Interviewer: The target is a carrier domain-containing protein from Paenibacillus: MDRNVFYSILKSELAQLGVNDTDLINEQDNLIEHGVDSLALTVLISKIEAITARELPIEQFELSDFYTLKTIYEKVVLPQLNAQI

The starting nanobody, numbered sequentially, is: EVQLVESGGGLVQAGGSLRLSCVASGITLFSDPGAWYRQPPGNERDWVATIYDGKLYYADSVKGRFTVSRDNAKNTLYLQMNSLEPEDTATYYCWDTDRKIWGQGTLVTVSS

Computed backbone of the complex, before any changes:
């Protein structure tokens, strides 16, 4: 899944979660500053699994890996898409 | 409960076309987003296409050749595949994003 496709879909999910002005979020913007609290982050993890159809090894991630669209794609999503069986 | 059933796969020559269908039964419509994935022989499942909130998204390898669509009245997700190449050979799965369920898959084989 391409980076810009993932961003577009994830922004739509954030908007459905009640995050405002998601079309104004740049890839390096801190999502917490845009209204993503810890409860929203938990739901976001489930949505990322749904979008990518991959189970995330959550124990391997730091909270900071979820602060921006860029860190989510590069540190959370991309390794799962490139994983070998 | 909810089941997804893919159909329309088969053997086709390169340059040919196929239309895949995925029918959802049980509780209501495909969730938003609905998606197609494919698993080439001996490889991981790869994302192919997603329909979400009326928007269409495609993997670069299928852009311009494949079209995803939905018929809510028939509770069916479609994948129109044109200009098929041998690299498109895979088992094709539909994916219900919110319920996180797969269909059983339909095999597409593209011969050169």
């Amino acid at each position: 899944m391409d980076r810009n496709v993932f961003y577009s879909i994830l922004k739509s999910e954030l908007a459905q979660l009640g995050v405002n002005d998601t079309d104004l979020i740049n890839e390096q913007d801190n999502l917490i500053e845009h209204g993503v609290d810890s409860l929203a982050l938990t739901v976001l993890i489930s949505k990322i699994e749904a979008i990518t159809a991959r189970e995330l090894p959550i124990e391997q991630f730091e909270l900071s890996d979820f602060y921006t669209l860029k860190t989510i794609y590069e540190k959370v999503v991309l390794p799962q898409l490139n994983a070998q069986i | 409960e909810v089941q997804l059933v893919e159909s329309g796969g088969g053997l086709v020559q390169a340059g040919g076309s196929l239309r895949l269908s995925c029918v959802a039964s049980g509780i209501t419509l495909f969730s938003d987003p609905g998606a197609w994935y494919r698993q080439p022989p001996g490889n991981e499942r790869d994302w192919v296409a997603t329909i979400y909130d009326g928007k269409l998204y495609y993997a670069d390898s299928v852009k311009g050749r494949f079209t995803v669509s939905r018929d809510n009245a028939k509770n069916t997700l479609y994948l129109q595949m044109n200009s098929l190449e041998p690299e498109d050979t895979a088992t094709y799965y539909c994916w219900d994003t919110d319920r996180k369920i797969w269909g059983q898959g339909t095999l597409v084989t593209v011969s050169s």

Designer: All structures and binding effects here are a model's predictions, presumably reasonable but not measured.

Interviewer: What about Y to V at position 57 and Y to L at position 58, in the binder's CDR2? Y57 lies against target V5, S8 and I9; Y58 grazes V5.

Designer: Predicted binding falls sharply, with no reliable placement. Valine may be too small to cover that helix face.

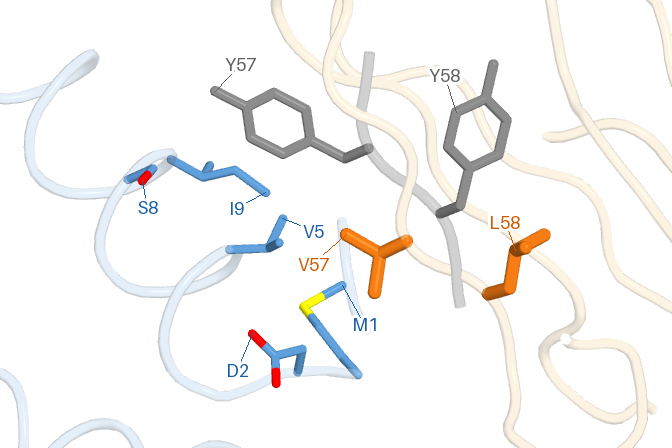
Y to V at position 57 and Y to L at position 58 near target V5, S8 and I9, with old side chains gray, new ones orange and target residues blue. Here and below, any dashes link polar atoms that lie close in one sampled model; only those that persist from model to model count as bonds in the text.

Interviewer: Take D to N at position 53, in CDR2, and T to I at position 97, in CDR3. D53 has no steady partner; T97 touches target A50.

Designer: This variant is a better predicted binder and becomes the reference. N53 hydrogen-bonds to target S12 and Q16, while I97 keeps the A50 contact. Removing a negative charge near target E13 may help, as may a greasier side chain beside A50.

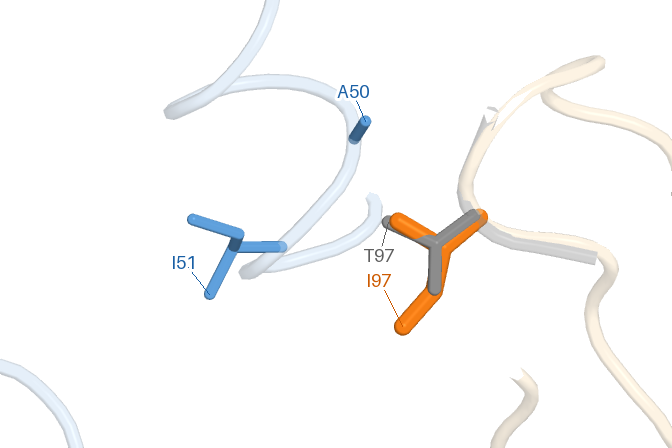
T to I at position 97 beside target A50 and I51.

Interviewer: And P to N at position 33, in CDR1, with K to R at position 100, in CDR3? P33 has no steady contact. K100 hydrogen-bonds to target S46, touches A50 and salt-bridges with E49.

Designer: The pair is predicted to boost binding and is carried forward. R100 keeps those interactions, N33 finds no partner, and binder D98 loses its salt bridge to target K47. The contacts don't explain the gain.

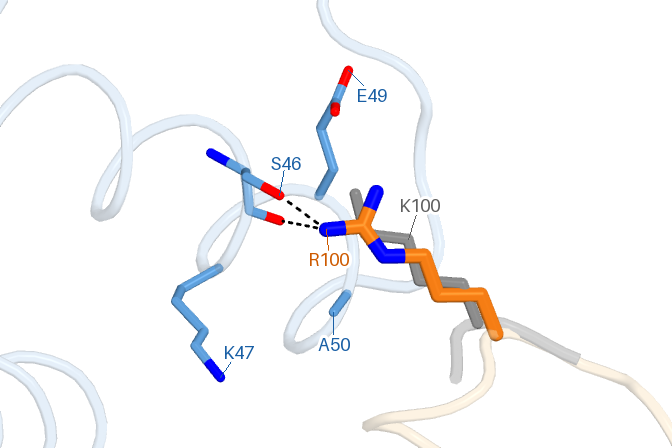
K to R at position 100 beside target S46, E49 and A50.

Interviewer: Suppose we make Y to E at position 57 and R to I at position 100. Y57 covers target V5, S8 and I9; R100 engages S46, E49 and A50.

Designer: By the model, it is far less likely to bind, and its position is uncertain. Glutamate probably suits the greasy patch badly, and isoleucine cannot replace arginine's polar interactions.

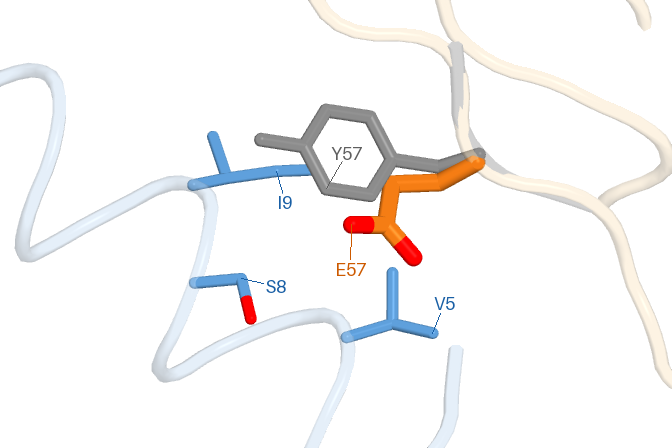
Y to E at position 57, overlaid on the reference pose, near target V5, S8 and I9.

Interviewer: How about Y to S at position 52 and Y to R at position 57? In CDR2, Y52 touches target I9 and I51 and hydrogen-bonds to E13, beside Y57's patch.

Designer: That is a much poorer predicted binder, without a dependable docking. Losing both rings likely strips away much of the hydrophobic contact.

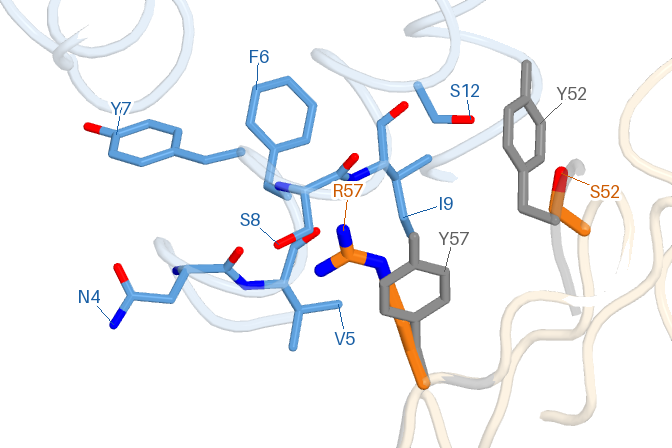
Y to S at position 52 and Y to R at position 57, overlaid on the reference pose, near target V5, I9 and S12.

Interviewer: Consider Y to L at position 57 with W to V at position 95. Y57 covers its usual patch; W95, in CDR3, touches target A53 and hydrogen-bonds to A50's backbone.

Designer: Predicted binding drops steeply, and the model cannot settle on a placement. Valine lacks tryptophan's hydrogen-bond donor, and leucine lacks a flat ring; either could matter.

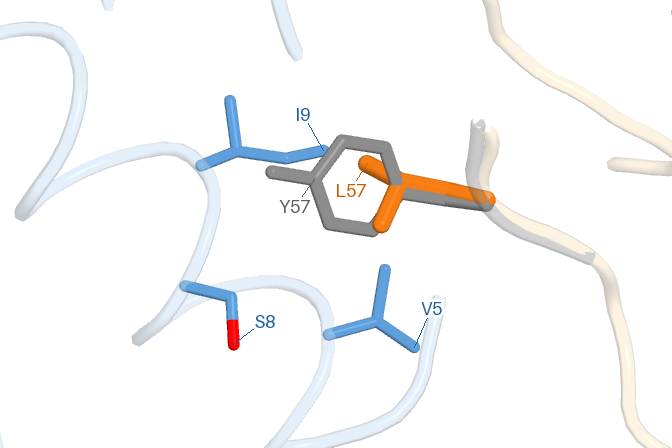
Y to L at position 57, overlaid on the reference pose, near target V5, S8 and I9.

Interviewer: What of G to M at position 34, in CDR1, and N to Y at position 53? G34 has no steady contact; N53 hydrogen-bonds to target S12 and touches Q16.

Designer: The model finds this more likely to bind, making it the reference. Y53 rests against Q16, and binder Y52 gains contact with S12. The added ring may cover the helix better, though M34, without a steady target contact, could help indirectly.

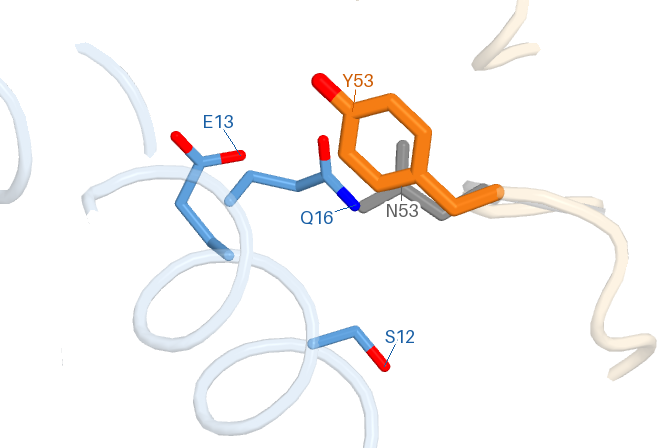
N to Y at position 53 beside target S12, E13 and Q16.

Interviewer: Then Y to N at position 53 and Y to V at position 57? Y53 leans on target Q16, and Y57 on V5, S8 and I9.

Designer: These are predicted to diminish binding greatly. N53 only brushes S12, and V57 reaches just V5. Earlier references carried N53, so I suspect the shortened side chain at 57 more.

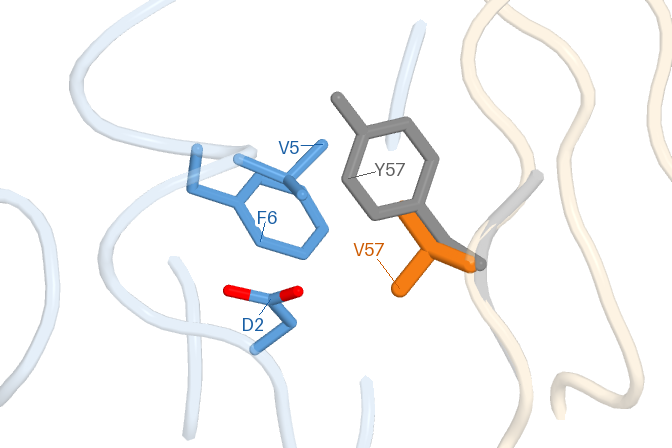
Y to V at position 57, with the reference overlaid on the new pose, near target D2, V5 and F6.

Interviewer: What happens with Y to W at position 53 and I to F at position 97? Y53 touches target Q16; I97 touches A50 and I51.

Designer: A far poorer predicted binder results. W53 hydrogen-bonds to target E13 and F97 keeps isoleucine's partners, but framework Y37 loses its hold on target T52 and A53. The extra bulk may push neighbors away.

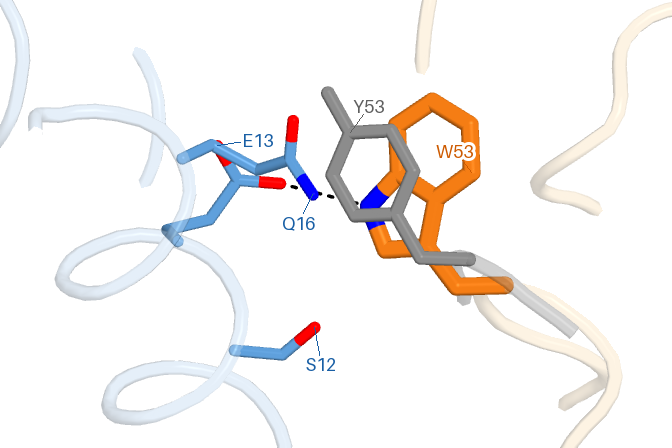
Y to W at position 53 beside target S12, E13 and Q16.

Interviewer: And at those same contacts, Y to T at position 53 with I to L at position 97?

Designer: It is less likely to bind, by the model. T53 hydrogen-bonds to target S12, and L97 still touches A50 and I51. Perhaps that bond doesn't repay the lost ring, or leucine fits less snugly.

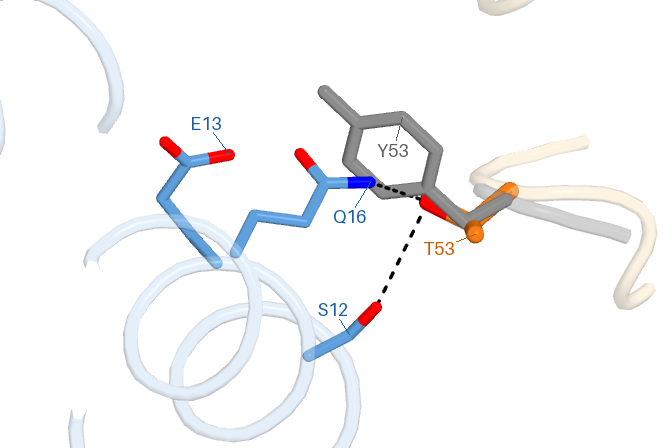
Y to T at position 53 beside target S12, E13 and Q16.

Interviewer: Now T to Q at position 50, in CDR2, and Y to D at position 53. T50 touches target I9, and Y53 touches Q16.

Designer: Predicted binding suffers badly. Q50 only skims target M1, I9 and I51. D53 hydrogen-bonds to S12 and Q16 but sits near the negatively charged E13, so repulsion and looser packing may both contribute.

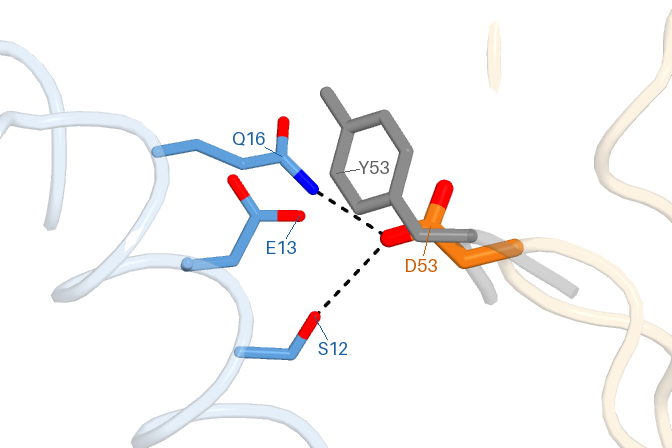
Y to D at position 53 beside target S12, E13 and Q16.

Interviewer: Take Y to V at position 52 with Y to T at position 53. Y52 spans target I9, S12, E13 and I51, hydrogen-bonding to E13; Y53 meets Q16.

Designer: The model rates it much less likely to bind. T53 hydrogen-bonds to Q16, but V52 keeps only I9 and S12, and binder D98 now lies near the like-charged E13. Valine probably cannot bridge the target's helices as tyrosine does.

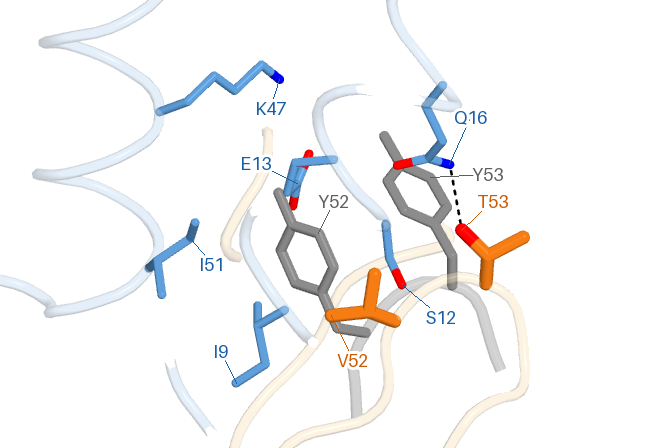
Y to V at position 52 and Y to T at position 53 near target I9, E13, Q16 and I51.

Interviewer: How about Y to R at position 53 and R to N at position 100? Y53 touches target Q16; R100 lies along S46 and A50, hydrogen-bonding to S46.

Designer: Together they are predicted to diminish binding severely, leaving no trustworthy pose. Asparagine may be too short to reach S46, though the missing ring could also matter.

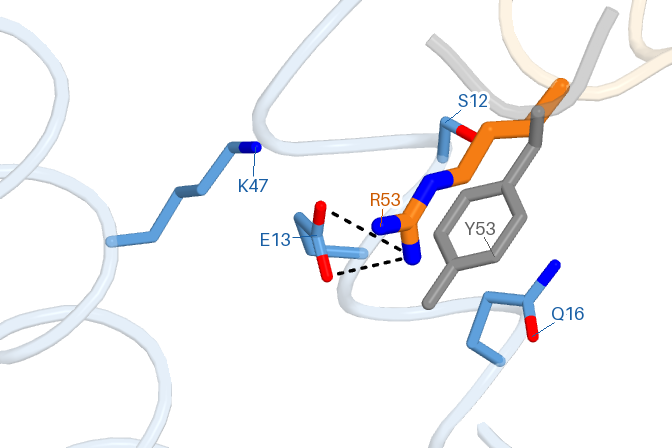
Y to R at position 53 near target S12, E13 and Q16.

Interviewer: And Y to F at position 57 with I to Y at position 97? Y57 covers target V5, S8 and I9; I97 meets A50 and I51.

Designer: This is a poorer predicted binder. Both new residues keep those partners, but binder Y37 loses its hydrogen bond to target T52, and binder Y52 leaves I51. The F97 variant shows the same losses, suggesting a ring at 97 crowds the interface.

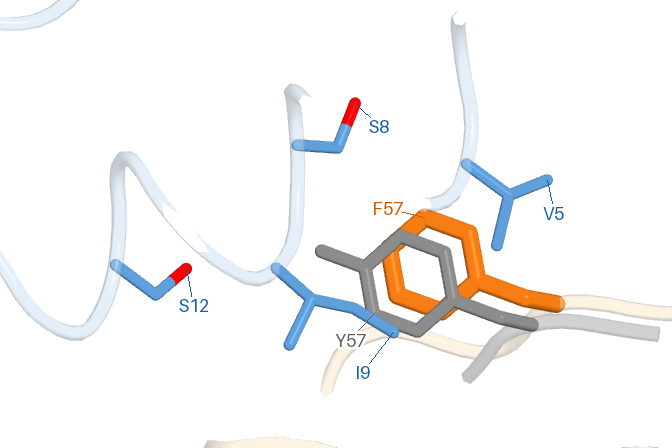
Y to F at position 57 beside target V5, S8 and I9.

Interviewer: Consider Y to D at position 57, on that same patch, and D to E at position 98, in CDR3, where D98 salt-bridges with target K47.

Designer: The predicted loss of binding is large. E98 keeps the bridge, while D57 moves toward target M1 and D2, abandoning S8 and I9. A small charged group probably cannot substitute for the ring.

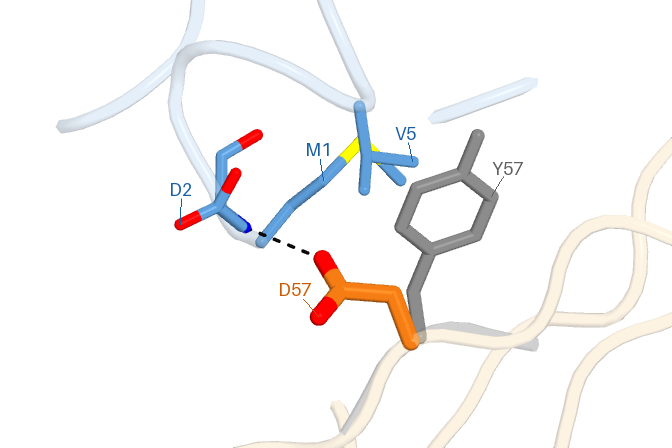
Y to D at position 57, with the reference overlaid on the new pose, near target M1, D2 and V5.

Interviewer: What about Y to V at position 53 and Y to R at position 57, which touch target Q16 and the V5 patch respectively?

Designer: It is far less likely to bind, by the model. The binder shifts, and neither new residue holds a steady contact. The rings presumably help anchor CDR2.

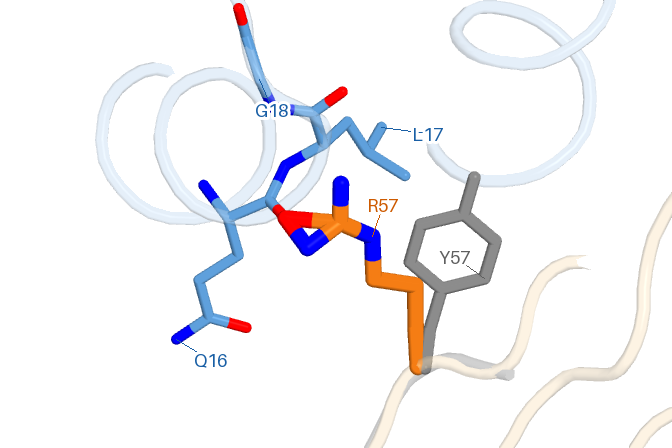
Y to R at position 57, with the reference overlaid on the new pose, near target Q16, L17 and G18.

Interviewer: Which design comes out best?

Designer: The reference carrying N33, M34, Y53, I97 and R100, a far better predicted binder than the start, with a confidently modelled interface: EVQLVESGGGLVQAGGSLRLSCVASGITLFSDNMAWYRQPPGNERDWVATIYYGKLYYADSVKGRFTVSRDNAKNTLYLQMNSLEPEDTATYYCWDIDRRIWGQGTLVTVSS

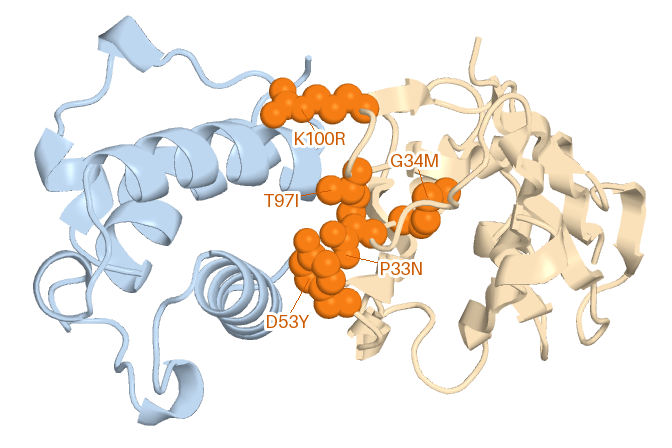
The final complex, target pale blue and binder pale orange, with changed side chains as orange spheres.

Interviewer: What does this target want from a binder?

Designer: The predictions favor rings along its first helix: binder Y57 over target V5, S8 and I9, Y52 bridging I9, E13 and I51, and Y53 against Q16. Around target A50 to A53, they favor a compact hydrophobic side chain like I97, with binder Y37 and W95 hydrogen-bonding to the backbone. Long, positive R100 serves target S46, and acidic D98 pairs with K47.

They disfavor small or charged replacements at binder positions 52 and 57, rings at 97, and negative charge near target E13. Every mutation comes paired with another, so these preferences remain inferences.